# Mutating a minibinder against an AsnC family transcriptional regulator

The target was an AsnC family transcriptional regulator from Gammaproteobacteria: MKDIIQLDSLDKRILNALQKDANLNGIALAEAVSSSPASCWRRIRAMQDAGILNKPVYLVDRIAVNKDIDVICMLKLVSHSELDAISFESFINQQDNIVECYTVSGEWDYLLRIVETDIRSYETFLKKVLLRHPTVAHANSRFALSRIKYTTAIPV

The starting design was a 91-residue minibinder: SKYLIIAEVSVVKGKDGKAYPTEVVLTVFNSKGEQLMRASSKDVASIEEQRNMSDSELKRFLRKLQRGHGVNPTDEEVNELVEIIKIMIEN

In silico complex, binder last:
Amino acid sequence: MKDIIQLDSLDKRILNALQKDANLNGIALAEAVSSSPASCWRRIRAMQDAGILNKPVYLVDRIAVNKDIDVICMLKLVSHSELDAISFESFINQQDNIVECYTVSGEWDYLLRIVETDIRSYETFLKKVLLRHPTVAHANSRFALSRIKYTTAIPV
Amino acid sequence: SKYLIIAEVSVVKGKDGKAYPTEVVLTVFNSKGEQLMRASSKDVASIEEQRNMSDSELKRFLRKLQRGHGVNPTDEEVNELVEIIKIMIEN
């Protein structure tokens, strides 16, 4: 369980700044949040230790790396048994092209976000890999022709 | 000035373990977020009929379906839909 700490105004400014540019440090970060490098460093360390601020990662432009297909795939499993869920989730965790997976309520059992090179690669993955898994019964692939907004930032 | 077009393709696994495409649904929104259409193409032509269409025939079919709802997408938008649908509904 992550510790719950009260974030003051400076903590929030640091978090908002770093979520926009994780390369900010030292004097540059201090100027951006109207504080000192020493204070920022202590607060960052404290938030990391508390599990509030995680390790930074670079974001990749999927089009630039030839991943033109970004699909929301709704799945229905053959059964709702615990064994099928464990089997399915283990299989999903092994698929690098499945970048998100959520259990959902309603008609469908899972929502997946799948990234692929092109539509043929997606079709092959869907029909020869995903639907071939014994737990999977039905897939609904939703192809959005534009992406309006994408951000990893959590406003504080 | 732009449409948001969502193509949904449903595929089921038959008893033989093979994948069977069953439905294509198009939903279109205008730039204000208002839904202009939601229609299943199988209401007008079966998946088998659609599978047997040429690219140009499928393009004409999709334009006719969309125009019936007052939607007139660009050639690029329709060509992209044709590619997606044609590949996804293959046996």

The site combined a target strand, Ala137 to Ala144, with its flanking loops and a helix bearing Ile119, Arg120, Tyr122, Glu123, Leu126 and Lys127. The binder's first strand paired with this strand through backbone hydrogen bonds, while its third helix lay against the target's Ile119, Phe143 and Leu145. Throughout, residues numbered above 91 belong to the target, and all others to the binder.

Nothing here was measured: the structures were predicted, and each outcome came from comparing computed interfaces. Every variant was built on, and judged against, the best design up to that point, called the working design.

## Lys13Glu

Lys13Glu was predicted to be tolerated. Lys13, on the binder's first strand, had donated hydrogen bonds to the target backbone at Leu131, His133 and Val136. Glutamate could not do this, and only the main-chain bond to Ala137 remained. The lysine's side-chain bonds therefore seemed dispensable, but the mutation offered no gain and was not kept.

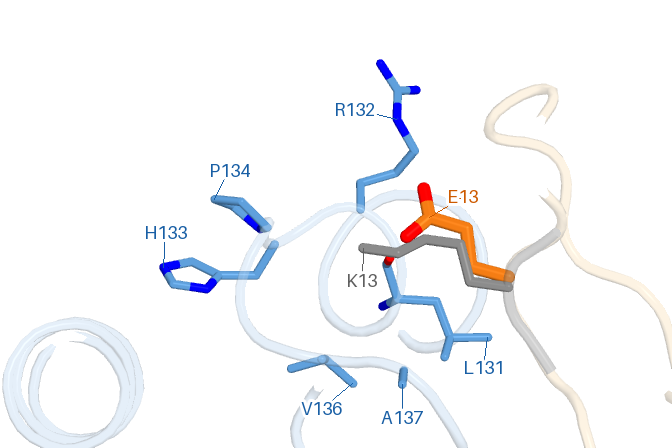
Lys13Glu beside target residues Leu131 to Pro134, Val136 and Ala137, with the old side chain gray, the new one orange and the target blue. Here and below, any dashes link polar atoms that lie close in one sampled model; the text goes by what most predictions agree on, which may be fewer bonds.

## Val9Gly/Glu77Met

This pair came out far behind in the prediction and was discarded. Val9 had paired with Ser141 and rested against Phe143, whereas Glu77, on the third helix, had only grazed Leu145. The variant could not be placed reliably on the target, so its contacts were unknown. Glycine removes a hydrophobic side chain and tends to loosen strands, making it the likelier cause, though the mutations were not separated.

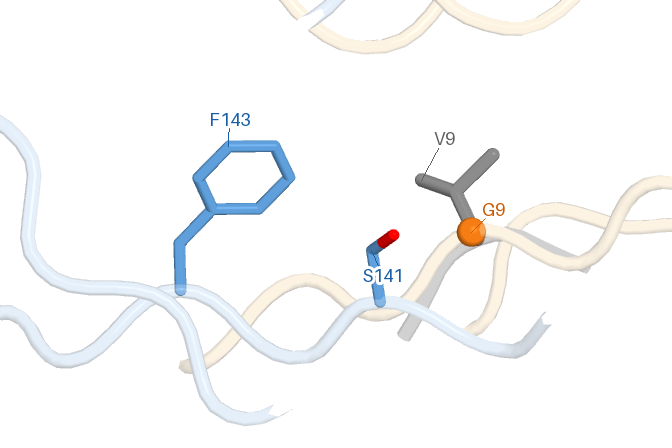
Val9Gly with the target's Ser141 and Phe143.

## Lys13Met/Ala19Val

Lys13Met/Ala19Val came out level with the working design. Methionine exchanged the lysine's side-chain hydrogen bonds for packing against Leu131 and Arg132, and preserved the backbone bond to Ala137. On the second strand, Val19 touched Lys127 as alanine had, and also reached Leu131. New hydrogen bonds joined Glu8 to Asn140 and the Gly17 backbone to Arg132. Gains and losses may have cancelled, and neither mutation was retained.

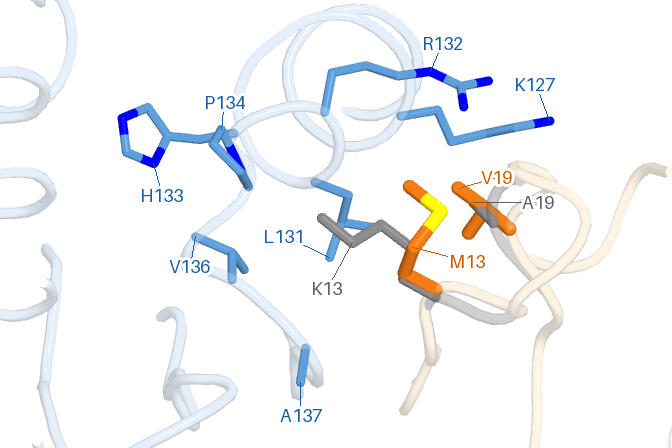
Lys13Met/Ala19Val near target Lys127, Leu131 to Pro134, Val136 and Ala137.

## Ile84Val

The prediction was essentially unchanged by Ile84Val. Isoleucine, on the third helix, had touched both Ile119 and Phe143; valine, one carbon smaller, touched only Phe143. Neighbouring binder residues also covered Ile119, which may have made the loss easy to absorb. Ile84 stayed.

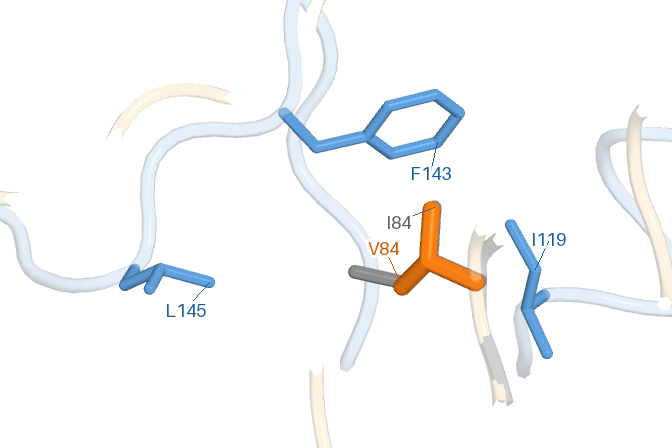
Ile84Val among the target's Ile119, Phe143 and Leu145.

## Gly17Tyr

Gly17Tyr made no appreciable difference to the prediction. Neither glycine nor tyrosine held a lasting contact with the target from this second-strand position, so the aromatic ring apparently had nothing to bury itself against. The mutation was set aside.

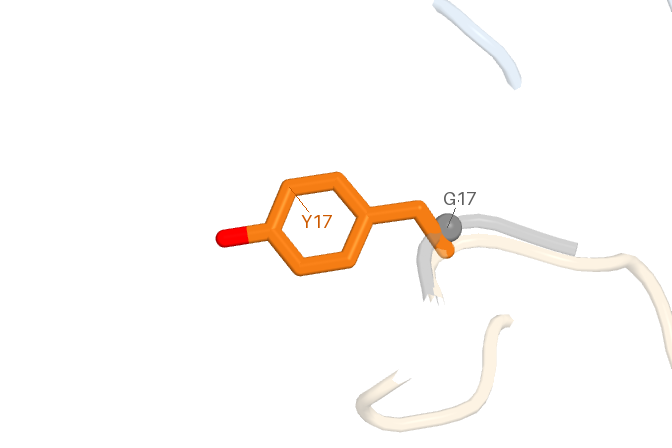
Gly17Tyr, with no target residue near enough to draw.

## Ser10Thr

Ser10Thr was predicted to be neutral. Serine, on the first strand, had formed a hydrogen bond with Asn140, and threonine, which also carries a hydroxyl, did the same. Its extra methyl group found no new partner, and the working design kept serine.

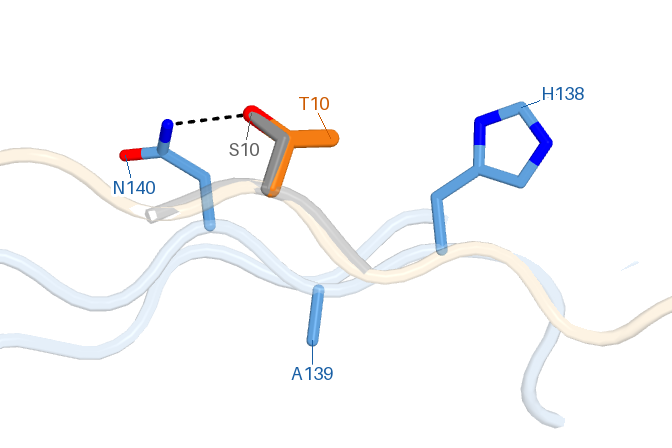
Ser10Thr alongside target His138, Ala139 and Asn140.

## Ala7Leu

Ala7Leu came out ahead in the prediction and became the working design. Position 7, on the first strand, made the same backbone hydrogen bond with Phe143 before and after. Next door, Glu8 gained a hydrogen bond to Asn140, but that had also appeared with Lys13Met/Ala19Val without benefit. The contacts thus left the gain largely unexplained. Leucine suits a strand better than alanine and may have steadied the pairing.

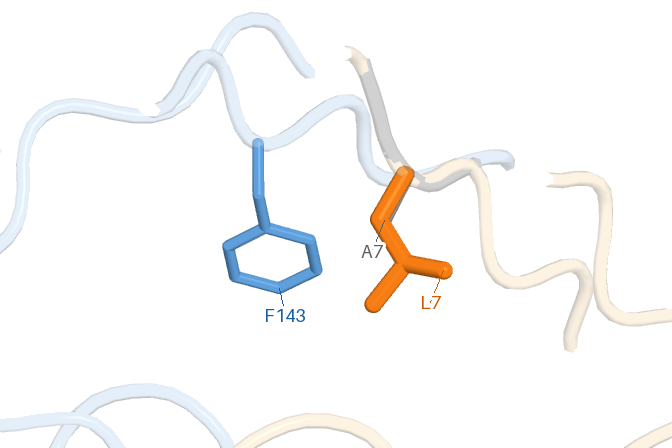
Ala7Leu next to the target's Phe143.

## Leu4Asn/Ser31Lys

Leu4Asn/Ser31Lys was predicted to be advantageous, and both mutations joined Ala7Leu in the working design. Leu4, early in the first strand, had only brushed Ser146, whereas the asparagine amide formed a hydrogen bond with it. Loop position 31 had no persistent target contact as serine or lysine. Matching a polar side chain to a polar neighbour was a plausible source of the gain, but neither mutation was tested alone.

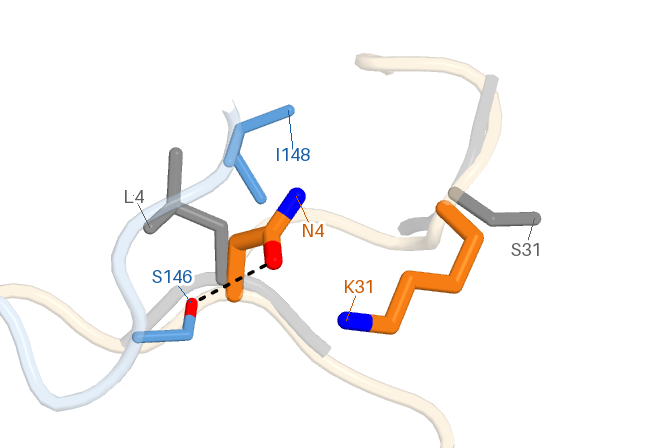
Leu4Asn/Ser31Lys, with target Ser146 and Ile148 drawn.

## Glu83Asp

Glu83Asp left the prediction about where it had been. Glutamate, on the third helix, had leaned on Ile119, and the shorter aspartate kept the charge but scarcely reached it. As with Ile84Val, losing some packing around Ile119 appeared to cost little. The mutation was not adopted.

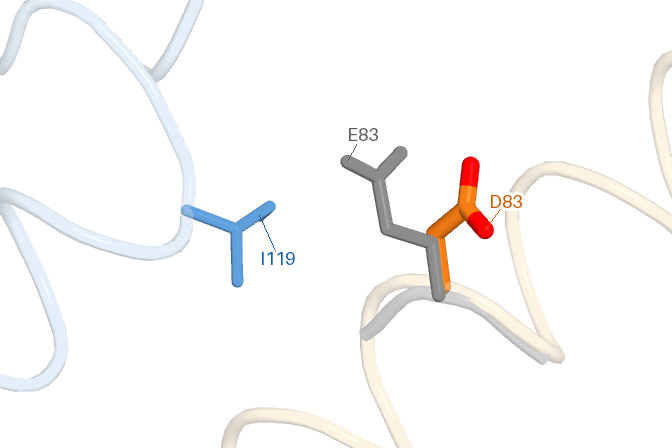
Glu83Asp and the target's Ile119.

## Lys13Val/Pro21Gln

This combination was predicted to be severely damaging and was dropped. Val13 packed against Leu131 but lost the lysine's hydrogen bonds, including the main-chain bond to Ala137. On the second strand, Gln21 gave up proline's faint contact with Lys127. Ala19 also parted from Lys127, and Glu77 from Leu145.

Glutamate and methionine at position 13 had both preserved the Ala137 bond, so disturbed strand pairing was a possible explanation. Either mutation, or the two together, could have caused it.

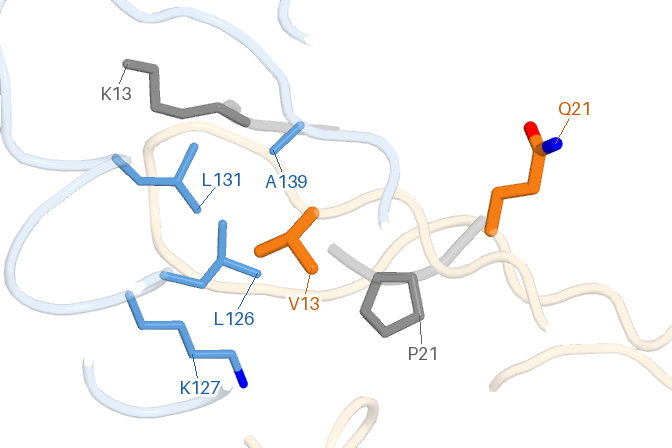
Lys13Val/Pro21Gln with target Leu126, Lys127, Leu131 and Ala139, the old binder being overlaid on the new pose.

## Leu7Ile

Leu7Ile finished on a par with the working design in the prediction. Isoleucine maintained the backbone bond to Phe143 and added side-chain packing against it. Since this brought no further gain, the advantage over alanine may have reflected hydrophobic bulk or strand preference, which leucine and isoleucine share. Leu7 remained.

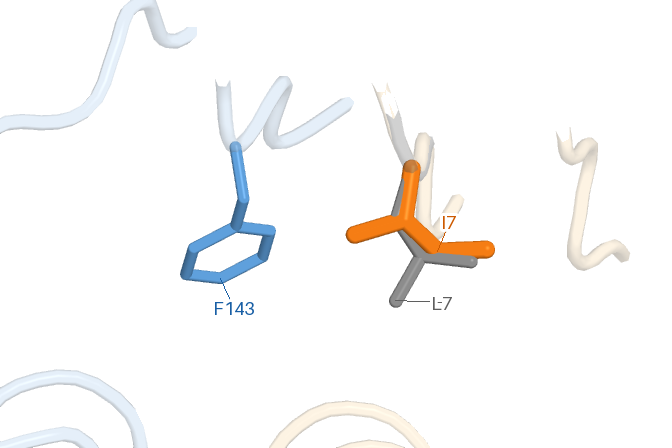
Leu7Ile beside Phe143 of the target.

## Glu80Trp/Glu90Tyr

Glu80Trp/Glu90Tyr was predicted to be tolerated, with no net gain, and was not carried forward. On the third helix, Glu80 had touched Leu145, while tryptophan spread across Phe143, Ala144 and Leu145. In the loop beyond, Glu90 had made a salt bridge with Arg120 and a backbone hydrogen bond to Lys127, while sitting near the like-charged Glu123. Tyrosine merely skimmed Lys127.

Elsewhere Glu8 gained a salt bridge with Arg142, but Asn4 lost its bond to Ser146, Leu81 left Leu145 and Met88 left Ile119. The broader aromatic contact may have been offset by these losses.

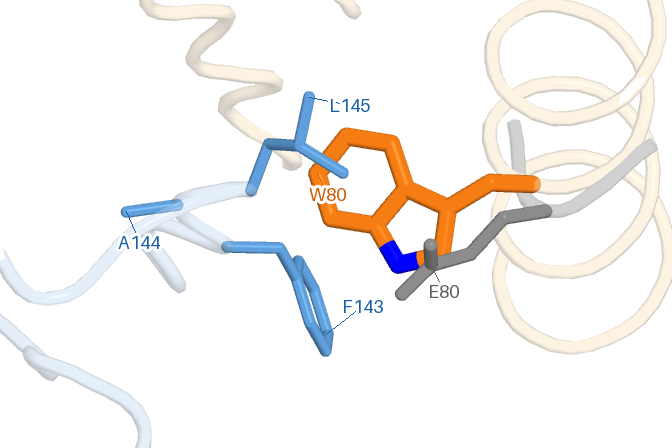
Glu80Trp against target Phe143, Ala144 and Leu145.

## Arg63Glu

The prediction was indifferent to Arg63Glu. This position on the second helix made no sustained contact with the target under either charge, which probably explained why the reversal went unnoticed. Arginine was retained.

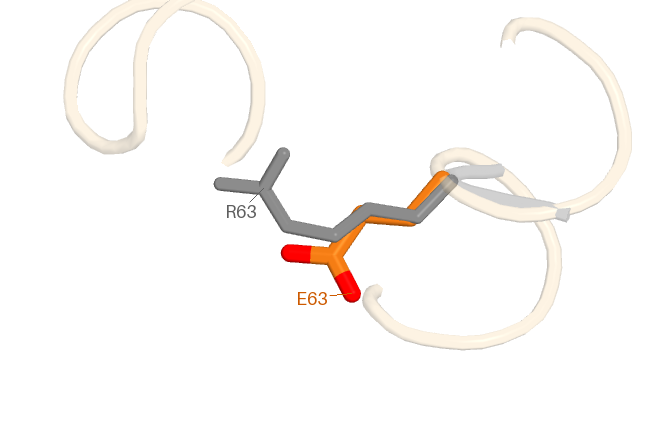
Arg63Glu, too far from the target for any of its residues to be drawn.

## Pro21Ala

Pro21Ala came out even in the prediction and was not kept. The proline's slight contact with Lys127 disappeared, and Val11 picked up packing against Leu126. Proline itself thus seemed unnecessary here. That shifted suspicion for the Lys13Val/Pro21Gln result toward the valine, although glutamine need not behave like alanine.

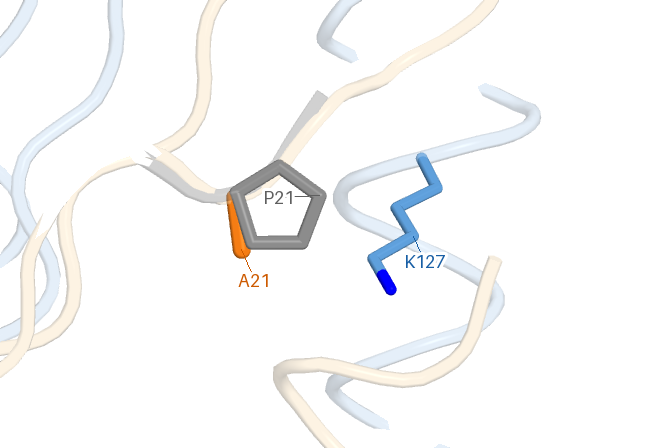
Pro21Ala near the target's Lys127.

## Val9Trp

Val9Trp fell far behind in the prediction and was rejected. In the working design, Val9's contact was its backbone bond to Ser141. Tryptophan kept this and pressed against Tyr122, Glu123, Leu126, Lys127, Ser141 and Phe143. Glu8 traded its hydrogen bond with Asn140 for a salt bridge with Arg142, and Val11 reached Leu126, while Asn4 lost Ser146 and Glu77 lost Leu145.

More contact did not mean a better fit. The large ring probably crowded the space between the target's helix and strand, disturbing interactions farther along the binder.

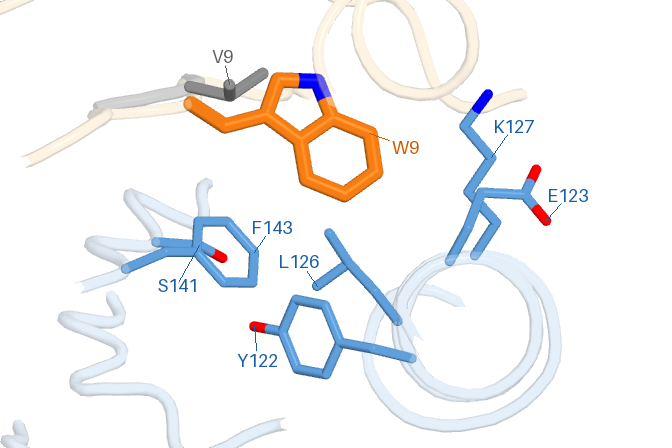
Val9Trp amid target Tyr122, Glu123, Leu126, Lys127, Ser141 and Phe143.

## Val9Gly/Glu90Arg

Val9Gly/Glu90Arg was predicted to be strongly damaging, so the working design stood. Gly9 still paired with Ser141. Arg90 kept the backbone bond to Lys127 but reversed glutamate's charge relationships, bridging to Glu123 and facing a like charge in Arg120. Glu8 again switched from Asn140 to Arg142, Glu77 lost Leu145, and Met88 lost Tyr122.

Both variants containing Gly9 fared badly, whereas Glu90 had been replaced in a tolerated pair. This implicated glycine without isolating it. Together with Val9Trp, it suggested that position 9 needed a side chain of moderate size.

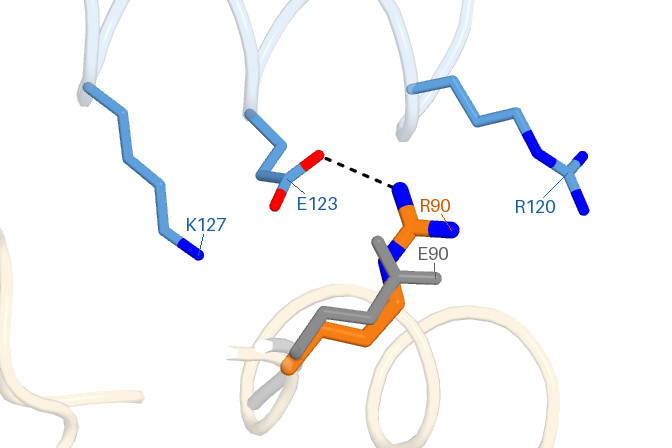
Glu90Arg with the target's Arg120, Glu123 and Lys127.

## Val11Phe

Val11Phe was predicted to be tolerated. Like valine, phenylalanine paired with Ala139 and packed against Leu131 from the first strand, and its ring extended to Leu126 and Lys127. Ala19 also reached Leu131, and Glu90 no longer sat close to Glu123. There seemed to be room for an aromatic group here, but it brought no advantage and Val11 stayed.

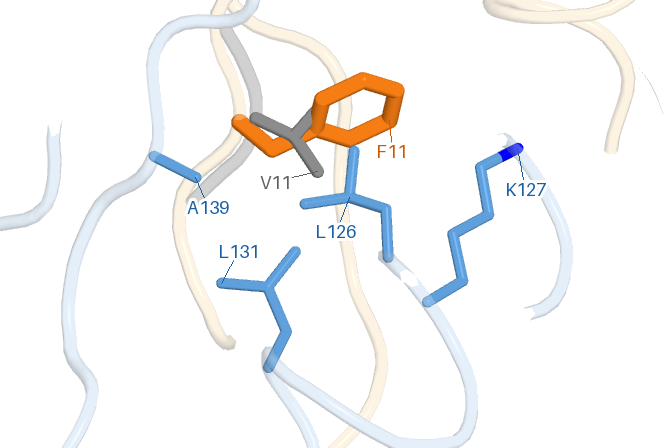
Val11Phe among target Leu126, Lys127, Leu131 and Ala139.

## The final design

The best design overall carried Leu4Asn/Ala7Leu/Ser31Lys. It came out far ahead of the starting design, and its interface was predicted with confidence.

Its sequence was: SKYNIILEVSVVKGKDGKAYPTEVVLTVFNKKGEQLMRASSKDVASIEEQRNMSDSELKRFLRKLQRGHGVNPTDEEVNELVEIIKIMIEN

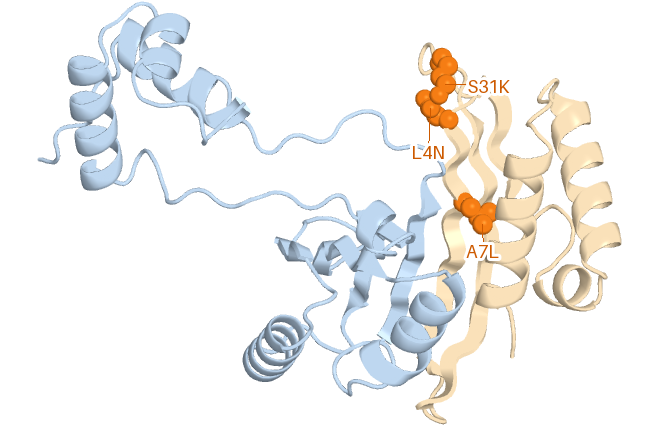
The final complex, with the target pale blue, the binder pale orange and side chains that differ from the start shown as orange spheres.

## What the target wants from a binder

The predictions favored an unbroken strand pairing, with binder positions 5, 7, 9, 11 and 13 bonded to the backbone of the target's Leu145, Phe143, Ser141, Ala139 and Ala137, respectively. Position 7 did best with leucine or isoleucine, and position 9 with the compact valine. Position 11 accepted valine or phenylalanine against Leu131. Position 13 accepted lysine, glutamate or methionine, all of which preserved the pairing.

Polar side chains suited the strand's polar neighbours: serine or threonine at 10 and glutamate at 8 bonded to Asn140. Asparagine at 4 reached Ser146, though it was favored only in company with Lys31. On the third helix, hydrophobic Leu81, Ile84, Ile87 and Met88 covered the patch formed by Ile119, Tyr122, Phe143 and Leu145, and modest shortening at 83 or 84 was tolerated.

The predictions argued against tryptophan at 9, very likely glycine there too, and the combination of Val13 with Gln21. Extra aromatic surface gave no net gain in any variant that added it, and neither did the mutations at 17 and 63, which made no lasting contact with the target.